# Fitting a minibinder around a tryptophan on a MerR-type domain

A tryptophan sits on a helix of our target, an HTH merR-type domain-containing protein from Actinomycetes. Its neighbours at the binding site include hydrophobic side chains, an aspartate and several arginines.

The target sequence: MSVTGPSLDVTDPARELPRHSIGAAARHCGLSQDTLRWYERIGLLAHIGRDNTGKRRFSDRDLDWLTLITRLRTTGMTVADMIRYAELVRAGASTIPERLAMFRKTRADVLERIAELEQTVAVLDHKISIYEQQTLSDAVRSTDNAAS

The starting design, an 84-residue minibinder: DDDDDNDDRIDRIFDRIFDFIRREVPGISRDEAPELMYDFFQFIRRRGGGDEDLSDIIDRVGGSEEEALEAALEIAREFLRRLR

Predicted complex (target, then binder):
Amino acid sequence: MSVTGPSLDVTDPARELPRHSIGAAARHCGLSQDTLRWYERIGLLAHIGRDNTGKRRFSDRDLDWLTLITRLRTTGMTVADMIRYAELVRAGASTIPERLAMFRKTRADVLERIAELEQTVAVLDHKISIYEQQTLSDAVRSTDNAAS
Amino acid sequence: DDDDDNDDRIDRIFDRIFDFIRREVPGISRDEAPELMYDFFQFIRRRGGGDEDLSDIIDRVGGSEEEALEAALEIAREFLRRLR
Repeated sequence: MSVTGPSLDVTDPARELPRHSIGAAARHCGLSQDTLRWYERIGLLAHIGRDNTGKRRFSDRDLDWLTLITRLRTTGMTVADMIRYAELVRAGASTIPERLAMFRKTRADVLERIAELEQTVAVLDHKISIYEQQTLSDAVRSTDNAAS
Repeated sequence: DDDDDNDDRIDRIFDRIFDFIRREVPGISRDEAPELMYDFFQFIRRRGGGDEDLSDIIDRVGGSEEEALEAALEIAREFLRRLR
């Protein structure tokens, strides 16, 4: 099971190479190019590498970070929340308790949504059980009639 | 061959638009302001039919940085008017 978070596999130096255009990065995460430029300016993204012509080039590691923050937004985290998280990460180990509290709140919110979906699954399970019983009862009746 | 997509110019225009939006929304918190900028970028894409970013508009207008900024601020005023 791989390590979670933005500091994935740091043993492969190729993951730090600036490779992907801003257009490719935008398509990867489903955000606009303007949003990615703004995210770098406000400190949500680390300094993005440049190519020989001065254009932004995203590394594989940058794309992993974008994947993480995009998923965090689906949990209800705002841009401000994500900037705060990025600041806490840069400030070092002393902020781990605050990062933990932030993710515990997010986890609790997600668990509430999961509980709602589990109730929906229970409805489906009930319907499936009814139709499975009808299918089995029809088969048993047919077998019993033949045996009887 | 010159880089008309100068990231520094785009960044300066973005900063000036952000300052404008912050001033025009009384009582906006520091936490809310970056989200408004995201909403503004989405408004521009919807306004332009889905594929045009603010940086594309800045490049298309051409001319001086002040002219590009004025074009962008006109759109920002429209965005803010719709928030009311």

At the start, the binder's first two helices surround target Trp38 with Phe14, Phe18, Met37 and Phe41, while their acidic residues pair with target arginines. The beginning of the third helix hydrogen-bonds to target Asp34.

Each variant makes script-chosen replacements in the template, meaning the best design so far. All structures and outcomes here are computed predictions, untested by experiment.

## Asp7→Pro

Asp7→Pro is predicted to leave binding essentially unchanged. In the binder's first helix, Asp7 forms salt bridges with target Arg37, Arg50 and Arg56, whereas proline only grazes the surface. Binder Asp3 picks up a contact with target Lys55. The lost bridges may be worth little, as is common for charge pairs exposed to water. The template keeps Asp7.

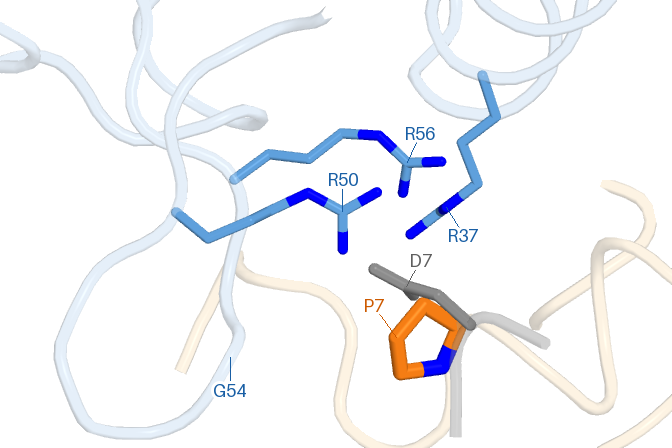
Asp7→Pro, with the old side chain in gray, the new one in orange, and target Arg37, Arg50, Gly54 and Arg56 in blue. Here and below, any dashes link polar atoms that lie close in one sampled model; a bond that most other predictions lack is treated as absent in the text.

## Pro34→Tyr

Pro34→Tyr is expected to improve binding greatly. The proline, in the binder's second helix, rests against target Val79 and Ile83. Tyrosine keeps those contacts and also reaches target Trp38 and Ile42. Its large ring plausibly covers hydrophobic surface that proline leaves open, and removing a proline may also help the helix. This variant becomes the template.

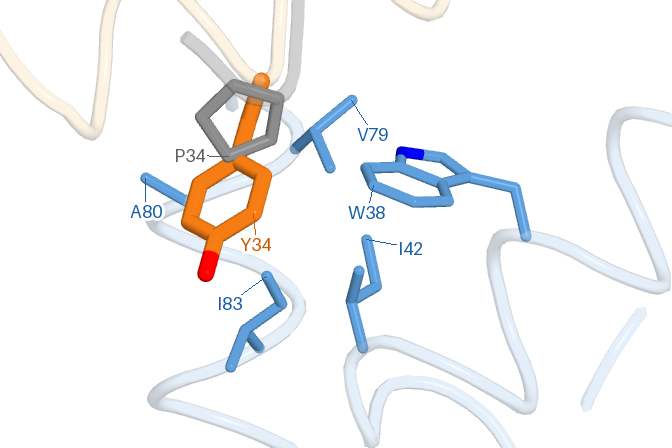
Pro34→Tyr beside target Trp38, Ile42, Val79, Ala80 and Ile83.

## Phe14→Arg and Arg45→Thr

Phe14→Arg with Arg45→Thr, set against the template: weaker predicted binding. Binder Phe14 lies against target Asp34 and Trp38. Arginine stays on the tryptophan and forms a salt bridge with the aspartate, but brings its positive charge close to target Arg37. In the second helix, threonine gives up most of Arg45's contact with target Ser32. Repulsion, lost packing or both could be responsible, and neither replacement is kept.

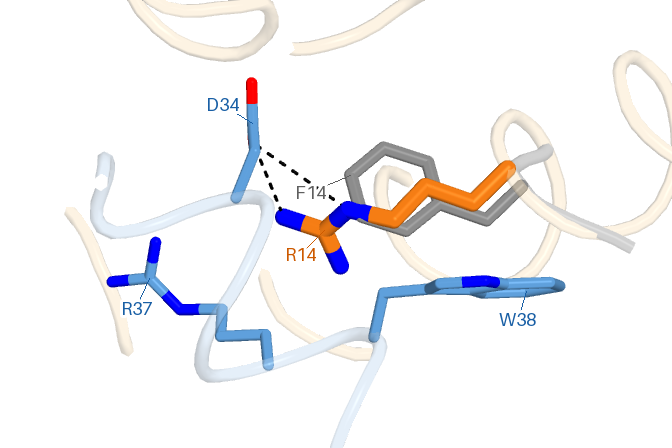
Phe14→Arg beside target Asp34, Arg37 and Trp38.

## Met37→Ile

For Met37→Ile, the computed verdict is an impaired binder. Both side chains touch target Trp38 from the second helix, so the local contacts explain little, though a salt bridge from binder Asp4 to target Arg56 disappears. Isoleucine branches close to the backbone and may follow the ring less comfortably than flexible methionine. Met37 stays.

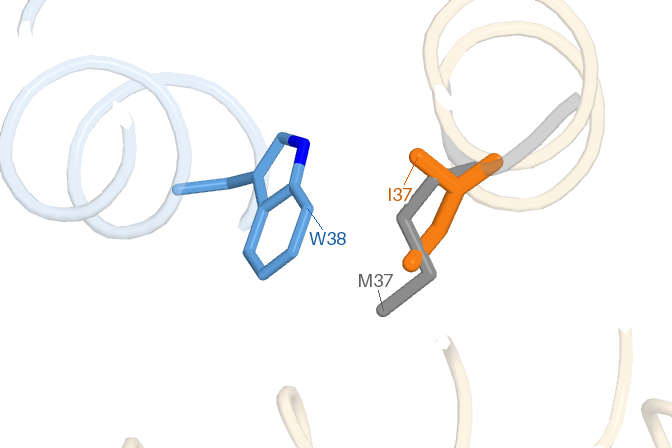
Met37→Ile next to target Trp38.

## Tyr34→Ala

Tyr34→Ala is predicted to bind more loosely than the template. Where the binder's tyrosine spans target Trp38, Ile42, Val79 and Ile83, alanine merely brushes Trp38 and Val79. Alanine is an excellent helix former, so this suggests that tyrosine's value comes from its bulk, beyond any benefit of removing proline. Tyr34 is retained.

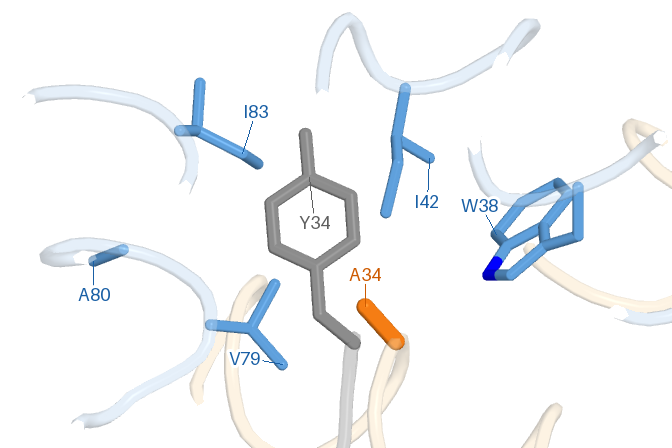
Tyr34→Ala with target Trp38, Ile42, Val79, Ala80 and Ile83.

## Tyr38→Leu

The Tyr38→Leu variant is modelled to bind the target better. In the template, this second-helix tyrosine touches target Thr35, Tyr39, Arg73 and Val79. Leucine keeps Thr35 and Tyr39 and trades the others for target Trp38, which also gains a hydrogen bond with the backbone of binder Tyr34. The smaller side chain may let the helix settle more snugly against the tryptophan. Leu38 joins the template.

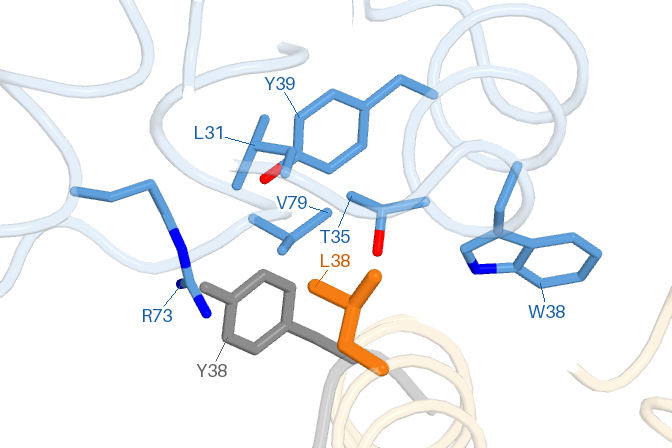
Tyr38→Leu among target Leu31, Thr35, Trp38, Tyr39, Arg73 and Val79.

## Met37→Leu and Leu38→His

Together, Met37→Leu and Leu38→His weaken predicted binding. Binder Leu37 makes no lasting target contact where methionine reaches Trp38. Binder His38 still touches that tryptophan but lets go of target Thr35 and Tyr39, and binder Phe18 loses its hold on the tryptophan. Thinner hydrophobic packing is a likely cause, though the two replacements cannot be separated. Both are dropped.

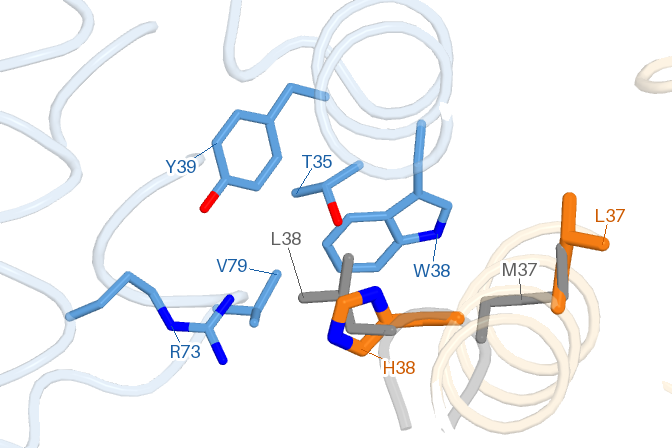
Met37→Leu and Leu38→His near target Thr35, Trp38, Tyr39, Arg73 and Val79.

## Ile10→Arg and Ser55→Lys

Ile10→Arg with Ser55→Lys is expected to impair binding. Ile10, in the binder's first helix, leans on target Arg37; arginine instead puts a like charge near target Arg37 and Arg56. In the third helix, lysine keeps the backbone hydrogen bond to target Asp34 but loses serine's side-chain bond, and it too approaches Arg37.

Binder Asp7 and Asp11 also lose salt bridges to those arginines. Crowding positive charge into a positive patch probably explains the result, and the template is unchanged.

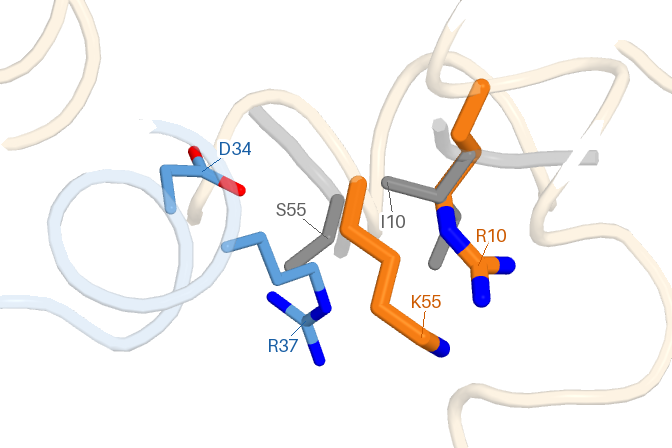
Ile10→Arg and Ser55→Lys beside target Asp34 and Arg37.

## Met37→Tyr

Met37→Tyr versus the template: weaker computed binding. Tyrosine still contacts target Trp38, but the tryptophan loses its packing with binder Leu38 and its hydrogen bond with the binder's Tyr34 backbone. A rigid ring here seems to disturb its neighbours' fit, so the template keeps methionine.

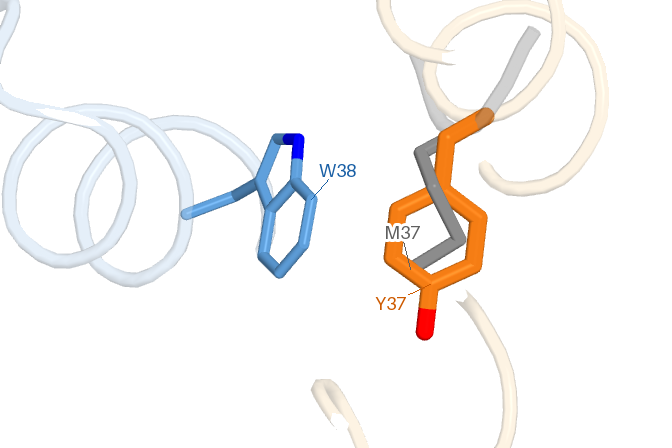
Met37→Tyr next to target Trp38.

## Glu35→Asp

The predicted verdict on Glu35→Asp is a poorer binder. Like glutamate, this second-helix aspartate forms a salt bridge with target Arg73 and a hydrogen bond to the backbone of target Val79, and it adds contact with target Thr78. However, binder Leu38 leaves target Thr35 and Trp38, and the backbone bond from binder Tyr34 is lost. Reaching the same partners with a shorter side chain may pull the helix out of place. Glu35 stays.

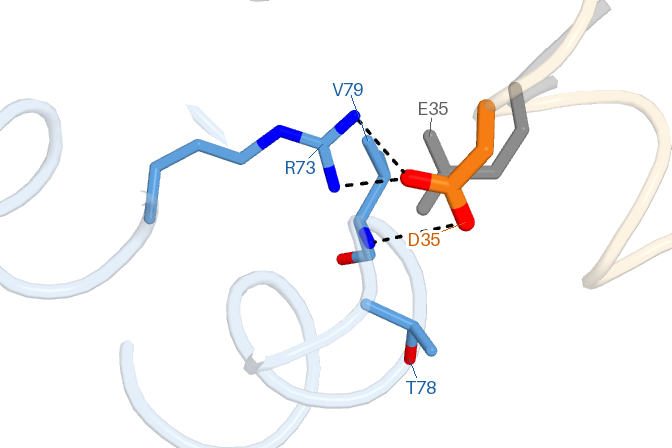
Glu35→Asp with target Arg73, Thr78 and Val79.

## Ser55→Asp

Ser55→Asp comes out looser than the template in the prediction. The binder's serine hydrogen-bonds to target Asp34 through both backbone and side chain, while aspartate hardly meets it. A carboxylate cannot donate a hydrogen bond as a hydroxyl does, and probably repels the target's acid. Binder Leu38 and the Tyr34 backbone also lose their contacts with target Trp38. The replacement is set aside.

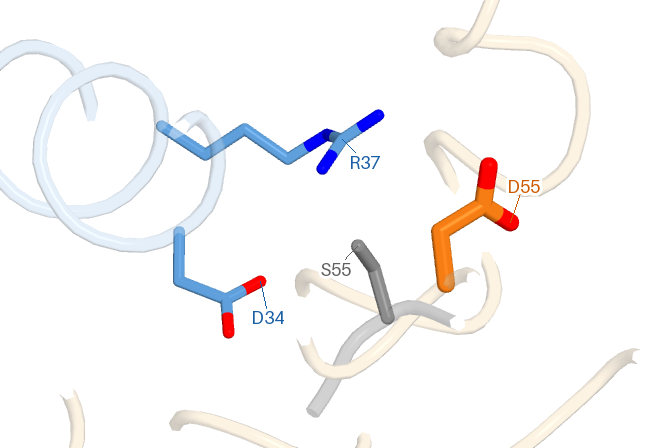
Ser55→Asp near target Asp34 and Arg37.

## Phe18→Val and Leu38→Phe

The variant with Phe18→Val and Leu38→Phe is predicted to bind far worse. In the first helix, valine still touches target Trp38, though it has less surface to offer than phenylalanine. Binder Phe38 keeps target Thr35 and Tyr39 but swaps Trp38 for Arg73, resembling the original tyrosine, and the backbone bond from binder Tyr34 disappears. Both replacements may loosen the enclosure of the tryptophan, in unknown proportions. Neither is carried forward.

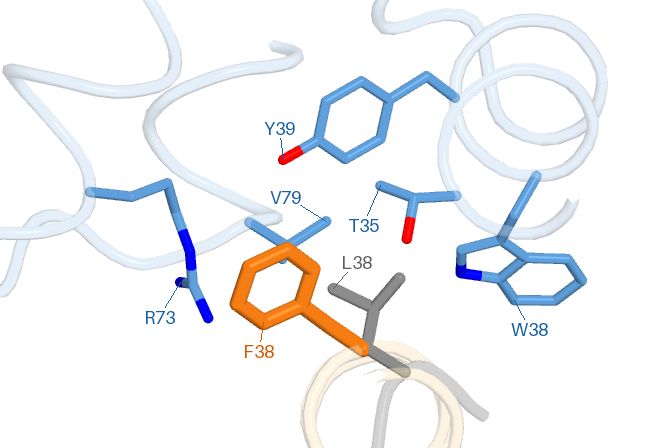
Leu38→Phe among target Thr35, Trp38, Tyr39, Arg73 and Val79.

## Phe14→Gln and Asp31→Phe

Phe14→Gln and Asp31→Phe together strengthen predicted binding. Glutamine gives up phenylalanine's contact with target Arg37, but stays against target Trp38 and adds a hydrogen bond to the backbone of target Asp34. In the second helix, Asp31 touches target Ala80, and phenylalanine extends that contact to target Ile83, putting a nonpolar ring on nonpolar surface.

Either replacement could supply the gain, which comes even though binder Ser55 loses its hydrogen bonds to target Asp34. Both enter the template.

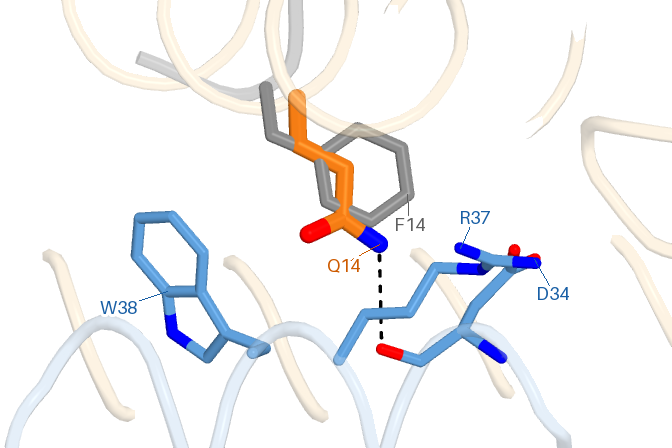
Phe14→Gln beside target Asp34, Arg37 and Trp38.

## Asp8→Ala

Asp8→Ala is expected to make no real difference to binding. Neither side chain holds a target contact from this first-helix position, which fits the result. A salt bridge appears between binder Asp2 and target Arg27, without evident benefit. The template keeps Asp8.

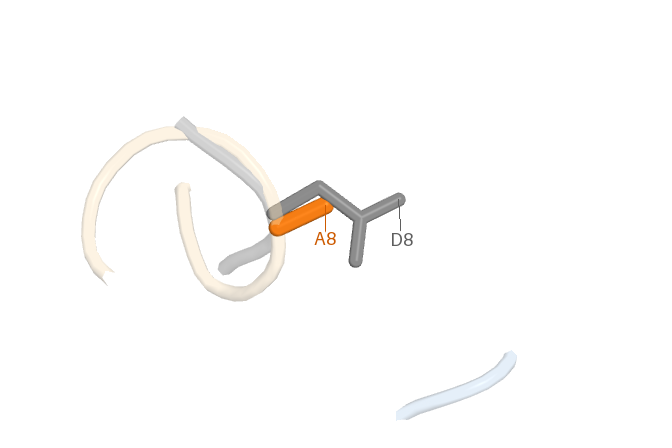
Asp8→Ala, with no target residue near enough to be drawn.

## Phe41→Arg

Phe41→Arg compared with the template: far weaker modelled binding. From the second helix, Phe41 covers target Asp34, Thr35 and Trp38. Arginine loses the tryptophan and forms no salt bridge with the aspartate in return. The hydrogen bonds from binder Gln14 and Tyr34 go too, as does binder Arg45's contact with target Ser32. The ring appears to support the fit of both helices, and it stays.

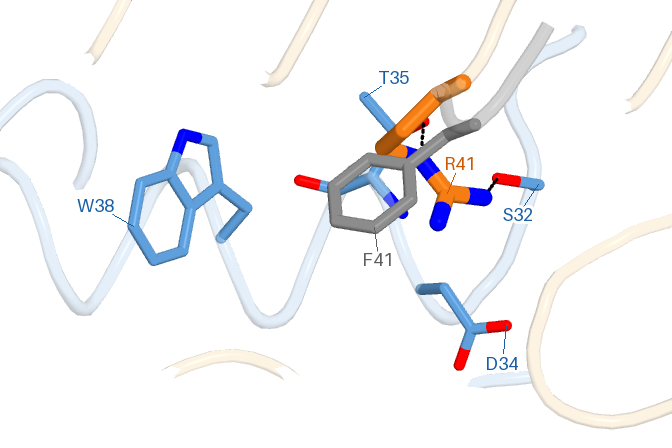
Phe41→Arg with target Ser32, Asp34, Thr35 and Trp38.

## Asp1→Ser and Ile10→Val

For Asp1→Ser with Ile10→Val, the computed verdict is a roughly equivalent binder. At the binder's tip, Asp1 only skims target Lys55, and serine has no persistent contact. Valine takes over isoleucine's contact with target Arg37. New salt bridges from binder Asp2 and Asp4 bring no net gain, perhaps because this end of the chain is mobile. The template stands.

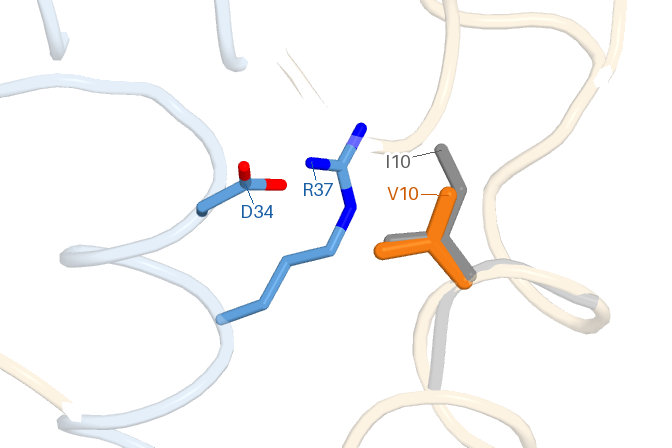
Ile10→Val near target Asp34 and Arg37.

## Ile10→Val

On its own, Ile10→Val is predicted to be practically indistinguishable from the template. Valine again rests on target Arg37, and binder Asp4 again pairs with that arginine. Isoleucine's extra carbon seems dispensable, and the previous result is unlikely to hide two opposing effects. Ile10 stays.

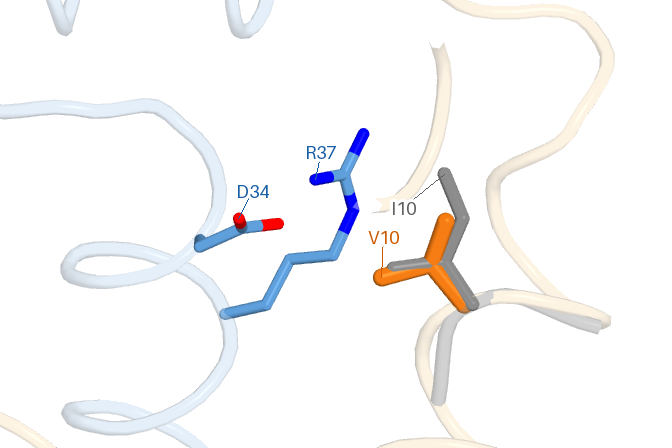
Ile10→Val alongside target Asp34 and Arg37.

## The design with Phe14→Gln, Asp31→Phe, Pro34→Tyr and Tyr38→Leu

The best design overall carries these four replacements. It is predicted to bind far better than the starting design, and its interface is modelled with confidence.

Its sequence: DDDDDNDDRIDRIQDRIFDFIRREVPGISRFEAYELMLDFFQFIRRRGGGDEDLSDIIDRVGGSEEEALEAALEIAREFLRRLR

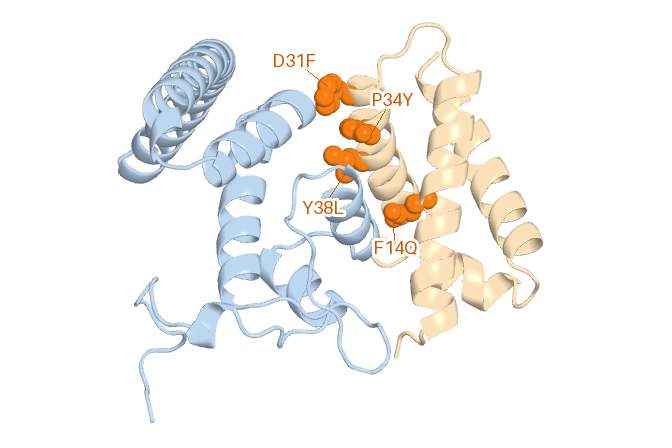
The whole final complex, with the target in pale blue, the binder in pale orange and the side chains that differ from the start as orange spheres.

## What this target wants from a binder

The predictions favor a close, largely hydrophobic enclosure of target Trp38, built mainly by the binder's second helix. That means a large ring such as tyrosine at binder position 34, flexible methionine at 37, leucine in preference to an aromatic at 38, and phenylalanine at 41, with Phe18 contributing from the first helix. Binder Gln14 and Phe31 are favored as a pair, offering a hydrogen bond to the target's backbone and wider cover of target Ala80 and Ile83.

Around this core, the predictions favor glutamate's full reach from binder position 35 to target Arg73, serine over aspartate at 55, and isoleucine or valine at 10. Acidic residues in the first helix complement the target's arginines, although positions 1, 7 and 8 each tolerate losing their charge. The changes to avoid are adding positive charge near target Arg37, placing an acid against target Asp34, and stripping away or crowding the packing around target Trp38.